The target was an OmpR/PhoB-type domain-containing protein from Enterococcus.

Target sequence: MYQIGFVSNNGLPDNKHVEALKGDDTFNLLEMSLKEDIEEIGEMDALIIQSDSEGEVGKVCELLIKIRKQTSAIIWIFSDELPKTTRIILLQLGADGIINSKVDPEEYQLMLKNSLRHGAVQNMSHSLSESVEGPKDFKLIPSNLSVMVDGNREVGLTKLEFKTIELLYRKKSEAIPYQAIYRQVWNNKEESENLKFRVANLIFHLRRKIEKDPLKPEYIKTVRSRGYVLNV

Starting binder sequence: GPENMTPAQRRYARNIINAMVLLMEANEFPEEETQRVKRRAQRMDLDEVIDAMIYLLRFVARLRARRAAGLPDPELD

The two are predicted to dock like this:
Amino acid sequence: MYQIGFVSNNGLPDNKHVEALKGDDTFNLLEMSLKEDIEEIGEMDALIIQSDSEGEVGKVCELLIKIRKQTSAIIWIFSDELPKTTRIILLQLGADGIINSKVDPEEYQLMLKNSLRHGAVQNMSHSLSESVEGPKDFKLIPSNLSVMVDGNREVGLTKLEFKTIELLYRKKSEAIPYQAIYRQVWNNKEESENLKFRVANLIFHLRRKIEKDPLKPEYIKTVRSRGYVLNV
Amino acid sequence: GPENMTPAQRRYARNIINAMVLLMEANEFPEEETQRVKRRAQRMDLDEVIDAMIYLLRFVARLRARRAAGLPDPELD
Repeated sequence: MYQIGFVSNNGLPDNKHVEALKGDDTFNLLEMSLKEDIEEIGEMDALIIQSDSEGEVGKVCELLIKIRKQTSAIIWIFSDELPKTTRIILLQLGADGIINSKVDPEEYQLMLKNSLRHGAVQNMSHSLSESVEGPKDFKLIPSNLSVMVDGNREVGLTKLEFKTIELLYRKKSEAIPYQAIYRQVWNNKEESENLKFRVANLIFHLRRKIEKDPLKPEYIKTVRSRGYVLNV
Repeated sequence: GPENMTPAQRRYARNIINAMVLLMEANEFPEEETQRVKRRAQRMDLDEVIDAMIYLLRFVARLRARRAAGLPDPELD
């Protein structure tokens, strides 16, 4: 089920395009206020920024920059009648698409679904292109709660450590936000103000077990402003 | 510092700078001033480029409001 965040001042819009998304069981739609939902932005698969006028473009640009700093999710701008230069500016700032109300609602729903599928595959390939220094010999051993590192060293892990490395391995070469790690590893338990430190501490212990030098990691890398990635 | 940016951060900073230039051109800034802003931004790290773009967005909002009121353009710092 894809998590779709609607970012607007007036809640979830009441239009045929939103209804088309509601009609598809693969989507979970959430209303978001940027001020109160900043931690939830990292958990969204897509964000739709609803804009009612060109006069709001400056505010939309500021919002887009803030959101893109926190997430690699698909970001669409839903707005009518934007000039070409404005559309290019929004795309440069990190929008993945600019959609207007003239797009057929069924096409809109299918375009979003296809983009989410392609985004998952492309994120894997993109991360590999950016981060790969070369292949690494790294294997999960679920029956032992362990990993085989460098093809010859089996490293035993705690349950939480194994859940973490399993998540990173499943999405290898993709940067996973710390909020997504927390949610997956602690089973969506109540979030605390210190969840960032809890994830960082868990990564620190993983690095000490897996890396030859935990201060210069080769497997579990930090991607500044995005999260952690397994480079294998 | 700019030397500590990841490749992804460098690409995003470059894209923001391109957006800054487009925004200035669309609002009829002198070419010399646009190029000066571009050259300064190219030496910035991502956080500095973001701050510069936010400043520019707010400056352009003021510029457009003053033009609509028939007032002289404000000065860009």

Every structure here was computed, and so was every change in binding, which reflects how favorably a structure prediction model rated each variant's interface; nothing was measured.

Trial 1: N18F, L22V, R58E

The starting design was the current lead. On its helix 1, N18 only grazed the target's Q92, while L22 lay against the target's I88 and I89. On helix 3, R58 formed a salt bridge with the target's E62. The first trial combined three substitutions: N18F, L22V and R58E. Predicted affinity for the triple variant went down, so the lead stayed. F18 now rested on Q92, and V22 touched T85 and I89, but E58 had no steady partner. A likely reason is that R58E set one negative charge facing another, though the three changes were not separated.

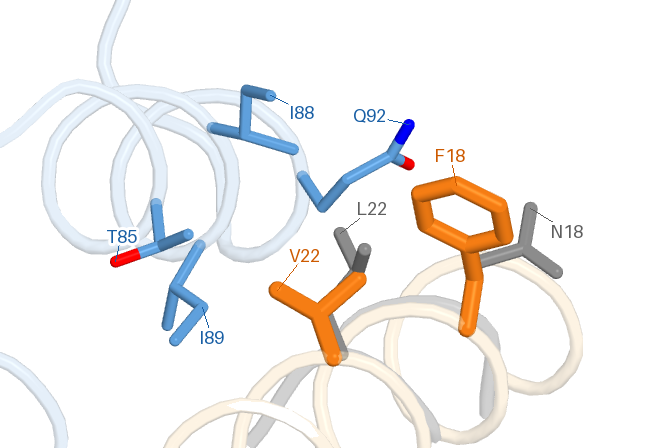
N18F and L22V near the target's T85, I88, I89 and Q92, with the old side chains in gray, the new ones in orange and the target's residues in blue. Each close-up shows one of several predicted models, with close polar atoms joined by dashes; some don't hold up in repeat predictions, and the text doesn't count them.

Trial 2: R11N, I16H

Both substitutions fell on helix 1. R11 had brushed the target's E130, and I16 had sat against the target's L93. With R11N and I16H, the predicted affinity of the binder for the target stayed about where it was, and the lead was kept. N11 touched nothing steadily, while H16 still met L93. The binder shifted, costing Y12 its contacts with the target's R68 and L93, while I54 gained the target's I65. Those gains and losses may have roughly cancelled.

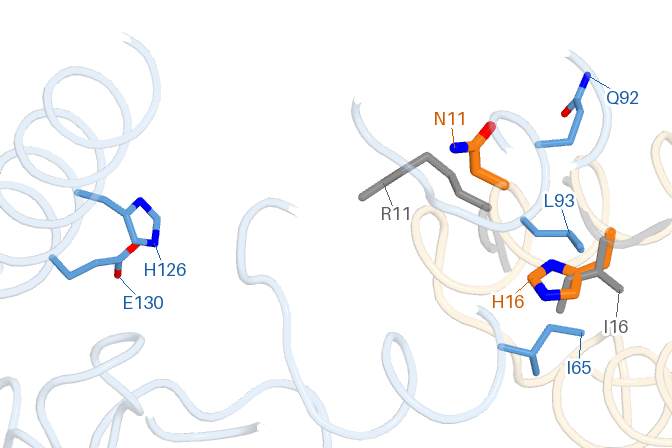
I16H and R11N, with the target's I65, Q92, L93, H126 and E130.

Trial 3: L22F, L57D

L22 covered the target's I88 and I89; L57, on helix 3, packed against the target's C61. It was L22F with L57D that was being evaluated, and the resulting binder was predicted to be a far looser binder of the target than the current lead, which stayed. The model could not settle on a placement, so no new contacts can be trusted. One plausible cause is the charge that D57 brought to a spot where a greasy side chain had been, but the larger F22 may have contributed.

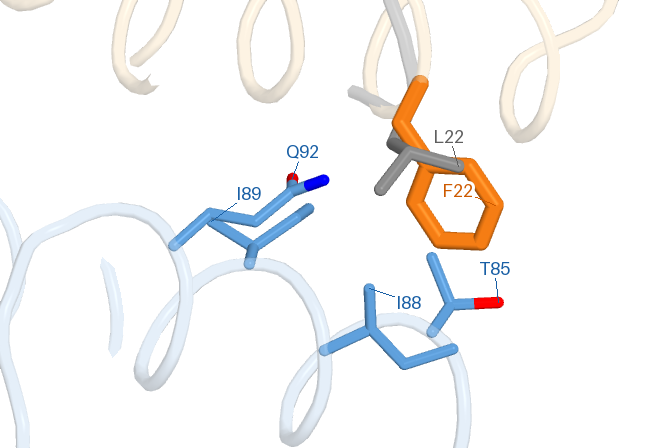
L22F, with the target's T85, I88, I89 and Q92.

Trial 4: I50V, L57N

On helix 3, I50 leaned on the target's I65, and L57 on C61. The I50V, L57N variant, set against the current lead, was predicted to be a weaker binder of the target, and was dropped. V50 kept I65 and reached K69. N57 hydrogen-bonded to the backbone of the target's G58 but no longer packed on C61. Perhaps the new hydrogen bond did not repay the lost greasy contact.

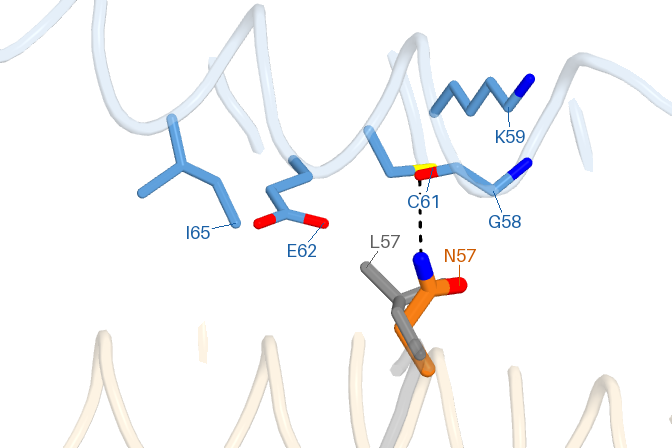
L57N, with the target's G58, K59, C61, E62 and I65.

Trial 5: L22V, M53K

L22V returned, this time with M53K. M53, on helix 3, had packed against the target's I65 and L93. Note on L22V with M53K: predicted binding went down, and by a wide margin, so the lead was unchanged. The model gave no dependable arrangement of the complex. K53 would have put a positive charge where an uncharged side chain had met two greasy residues, which may explain much of the drop.

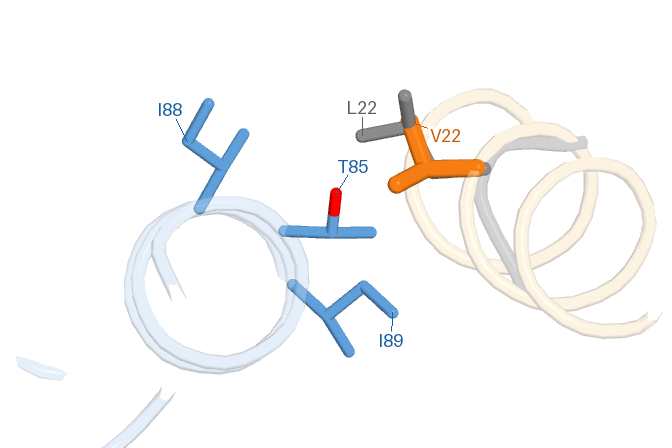
L22V laid onto the earlier design's pose, with the target's T85, I88 and I89.

Trial 6: R11K, N15H, R58Y

R11 made only light contact with the target's E130, N15 rested on Q92, and R58 held its salt bridge with E62. All three were replaced, by R11K, N15H and R58Y. Predicted affinity for this variant went down, and the lead held. K11 found no steady partner, H15 hydrogen-bonded to Q92, and Y58 hydrogen-bonded to E62. The uncharged Y58 could not keep the charge pairing with E62, a possible reason for the loss.

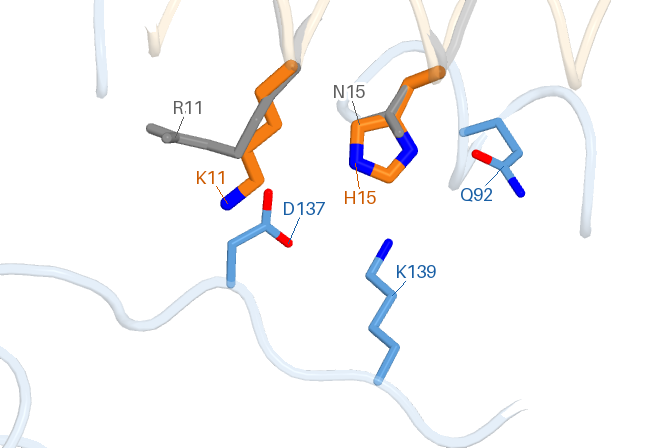
N15H and R11K, with the old binder laid onto the new pose and the target's Q92, D137 and K139 shown.

Trial 7: Y12W, D47E, L57S

Y12 had packed on the target's R68 and L93 and hydrogen-bonded to L93's backbone. D47, on helix 3, had a salt bridge with the target's K69, and L57 covered C61. With Y12W, D47E and L57S, the predicted affinity of the binder for the target fell, and the lead remained. W12 touched R68, L93 and G94 without the hydrogen bond. E47 kept its salt bridge, and S57 met G58 and E62. The binder also shifted, bringing its I16 to the target's I65, its L23 to the target's V57 and its M53 to C61. The missing hydrogen bond and the small, polar S57 are both candidate causes.

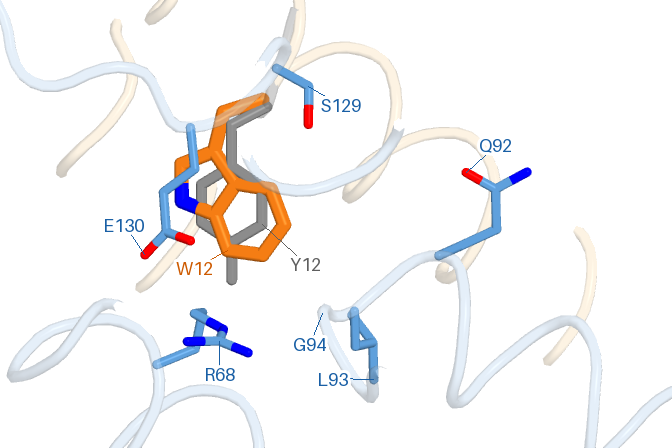
Y12W, with the old binder laid onto the new pose and the target's R68, Q92, L93, G94, S129 and E130 shown.

Trial 8: L22H, L23I, I50W

L22 covered the target's I88 and I89, its neighbor L23 also touched I89, and I50 sat on I65. It was L22H, L23I and I50W together that were being evaluated, and the resulting binder was predicted to be a far looser binder of the target than the current lead, which stayed. No placement was reliable enough to read contacts from. Polar H22 beside two isoleucines and bulky W50 are both reasonable suspects.

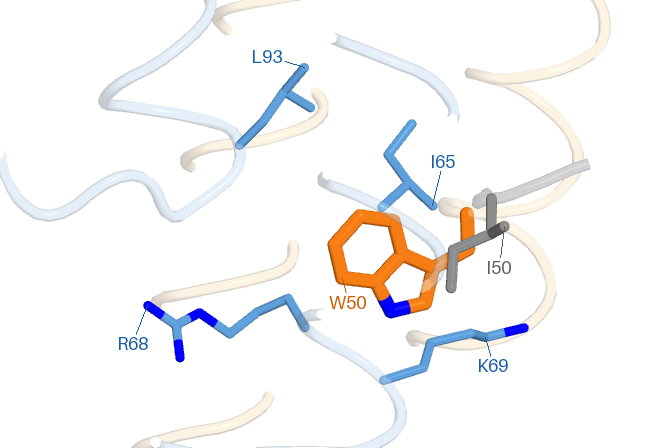
I50W, with the target's I65, R68, K69 and L93.

Trial 9: A8I, L22Y

A8, near the start of helix 1, had lightly touched the target's E130, and L22 had its usual place on I88 and I89. The A8I, L22Y variant, set against the current lead, was predicted to be a roughly equivalent binder of the target, so the lead was not replaced. I8 made slight contact with S127 and L128, and Y22 still packed on both isoleucines. Y22's aromatic ring probably supplied enough greasy surface to stand in for leucine.

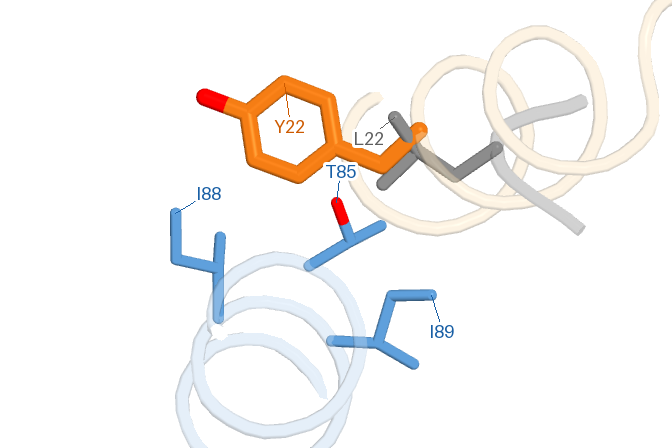
L22Y, with the target's T85, I88 and I89.

Trial 10: E25R, E32A, A61P

These substitutions were spread over helices 1, 2 and 3, and none of the old residues had a steady contact with the target. Note on E25R, E32A and A61P: predicted binding went up, and this variant became the current lead. The new residues did not touch the target steadily either, so the contacts do not explain the gain, nor can it be assigned to any one of the three.

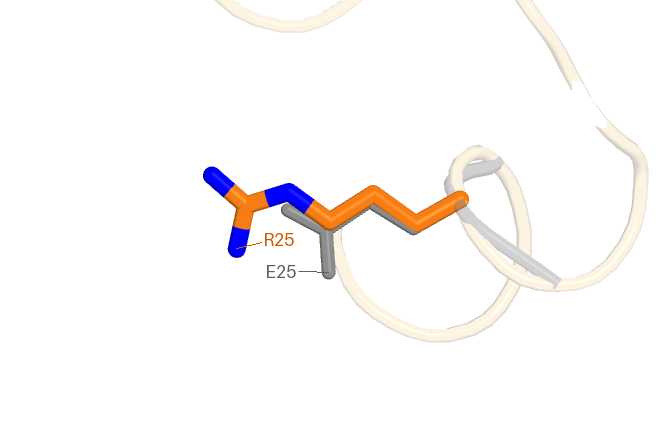
E25R, with the old binder laid onto the new pose and no target residue close enough to be drawn.

Trial 11: L23A, R58N

In the new lead, L23 lay against the target's I89, while R58 both packed on E62 and formed a salt bridge with it. Predicted affinity for the L23A, R58N variant went down sharply, and the lead stayed. A23 and N58 each kept only faint contact with the same target residues. Both were smaller than what they replaced, and N58 also lacked the positive charge, so either could have cost binding.

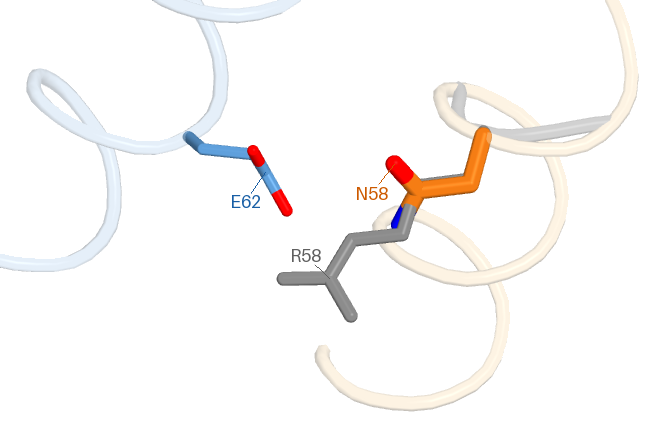
R58N, with the old binder laid onto the new pose and the target's E62 shown.

Trial 12: A19S, I54R

A19, on helix 1, packed on the target's I89 and L93, and I54, on helix 3, lightly touched E62. With A19S and I54R, the predicted affinity of the binder for the target fell a long way, and the lead was retained. S19 kept I89, lost L93, and hydrogen-bonded to Q92 through both its backbone and its side chain. R54 made weak contact with E62, I65 and K66. Its positive charge near the target's K66 may have hurt, as may S19's polarity.

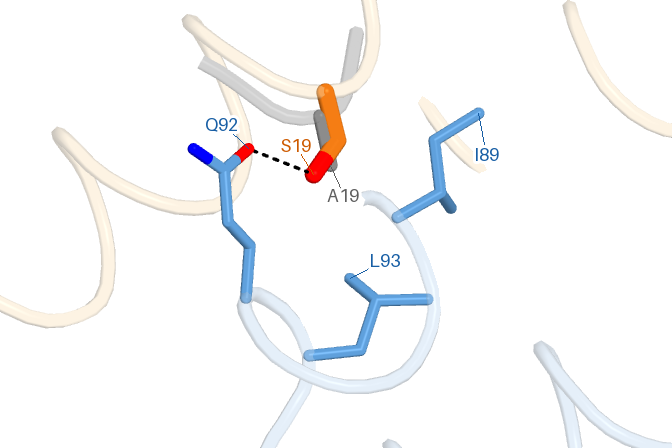
A19S, with the target's I89, Q92 and L93.

Trial 13: I16G, L57V

I16 packed on the target's L93, and L57 on C61. It was I16G with L57V that was being evaluated, and the resulting binder was predicted to be a far looser binder of the target than the current lead, which stood. G16 barely met Q92, whereas V57 touched G58, C61 and E62. A8 and Q9 gained contacts with the target's H126 and L128, but A19, I50 and M53 lost contacts with I89, I65 and L93 respectively. With no side chain, G16 probably left a gap in the greasy surface.

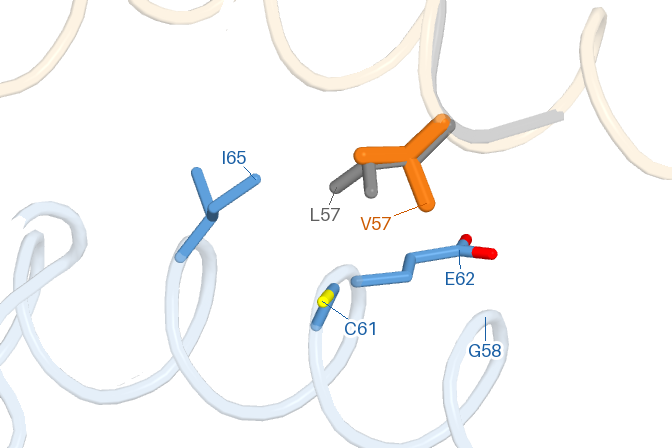
L57V, with the old binder laid onto the new pose and the target's G58, C61, E62 and I65 shown.

Trial 14: N15L, I16V

N15 sat on the target's Q92, and I16 on L93. The N15L, I16V variant, set against the current lead, was predicted to be a weaker binder of the target, and was not carried forward. L15 and V16 packed on the same residues as before. The contacts therefore say little about the loss; a greasy L15 against polar Q92 may simply have been a poorer match.

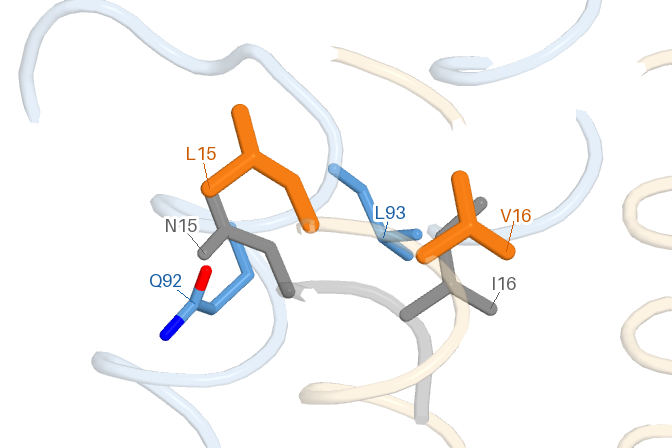
I16V and N15L, with the target's Q92 and L93.

Trial 15: A8N, V49A

Neither A8 on helix 1 nor V49 on helix 3 had a steady contact with the target in the lead. Note on A8N with V49A: predicted binding went up, and this variant became the current lead. N8 hydrogen-bonded to the backbone of the target's M124 and S127 and packed on S125. Q9 and R11 gained hydrogen bonds to the backbone of L128 and S125, while I16 lost L93 and A19 lost I89. A49 still touched nothing. The polar N8 probably suited the exposed backbone there, though V49A was not tested apart from it.

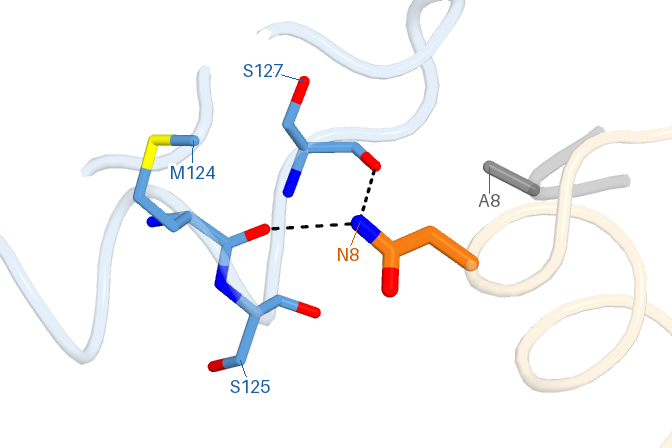
A8N, with the target's M124, S125 and S127.

Trial 16: N8H, A19V, R58H

N8 now held the backbone of the target's M124 and S127, A19 packed on L93, and R58 paired with E62. The substitutions were N8H, A19V and R58H. Predicted affinity for this variant went down by a large amount, and the lead was kept. H8 had no steady contact, V19 touched I89, Q92 and L93, and H58 hydrogen-bonded to E62. The binder shifted, D47 regained a salt bridge with K69, and Q9 and R11 lost their new hydrogen bonds. Losing that polar network is a likely part of the cause.

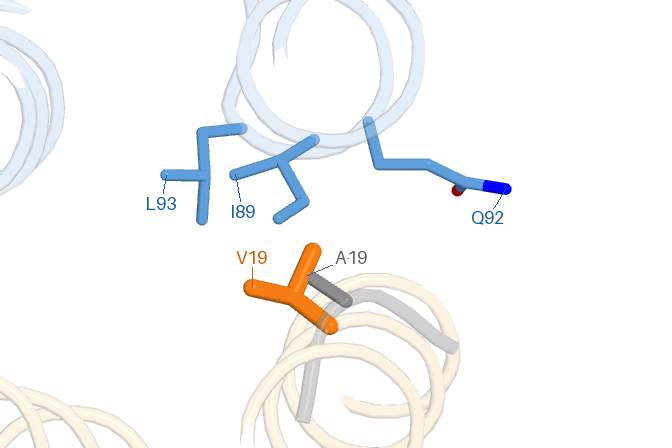
A19V, with the target's I89, Q92 and L93.

Trial 17: Q9E, Y12W, L63R

Q9 packed on the target's L128 and hydrogen-bonded to its backbone. Y12 packed on R68, L93 and L128 and hydrogen-bonded to L93's backbone, while L63, on helix 3, touched nothing steadily. With Q9E, Y12W and L63R, the predicted affinity of the binder for the target fell, and the lead stayed. E9 and R63 had no steady contacts. W12 met R68, L93 and G94, again without the hydrogen bond, and N8 and R11 lost theirs too. Fewer polar contacts probably explain at least part of the drop.

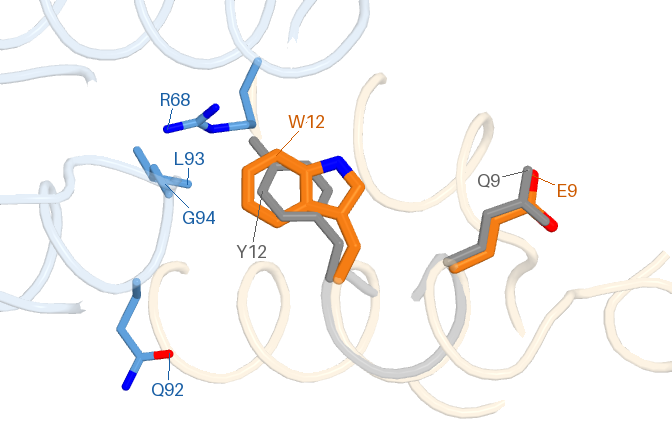
Y12W and Q9E, with the old binder laid onto the new pose and the target's R68, Q92, L93 and G94 shown.

The overall best

The best design was the one from trial 15, carrying A8N, E25R, E32A, V49A and A61P. It was predicted to bind far more strongly than the starting design.

Final binder sequence: GPENMTPNQRRYARNIINAMVLLMRANEFPEAETQRVKRRAQRMDLDEAIDAMIYLLRFVPRLRARRAAGLPDPELD

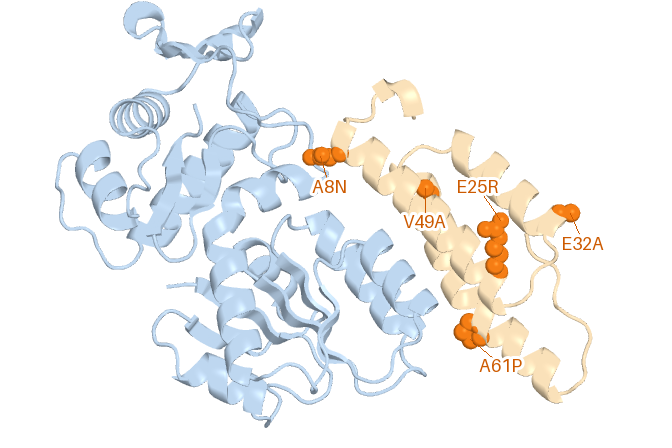
The whole final complex, with the target in pale blue, the binder in pale orange and the side chains that differ from the start as orange spheres.

What this target wants from a binder

Substitutions always came in groups, so these lessons are what the predictions favor, not proven effects of single residues. The greasy face of the target, around C61, I65, I88, I89 and L93, favored uncharged, mostly greasy side chains from the binder: L22, L23, I50, M53 and L57. At position 57, D, N, S and V all appeared in weaker variants. Position 22 seemed to accept Y, but variants with V, F or H there fared worse. Small A19 looked best left alone, since variants with S or V lost heavily.

At position 58, the predictions favored a positively charged R facing the target's E62; variants with E, Y, N or H were all weaker. Y12 was worth keeping for its hydrogen bond to L93's backbone, which W failed to make in both of its trials. Near the target's M124 to L128, polar N8, Q9 and R11 suited the exposed backbone. N15 was also best kept against Q92, as variants with H or L did worse.

The main things to avoid were charge within the greasy patch, a negative charge facing E62, and a glycine at position 16. The gain from E25R, E32A and A61P came without any steady contact, a reminder that residues away from the interface can matter for reasons the contacts do not show.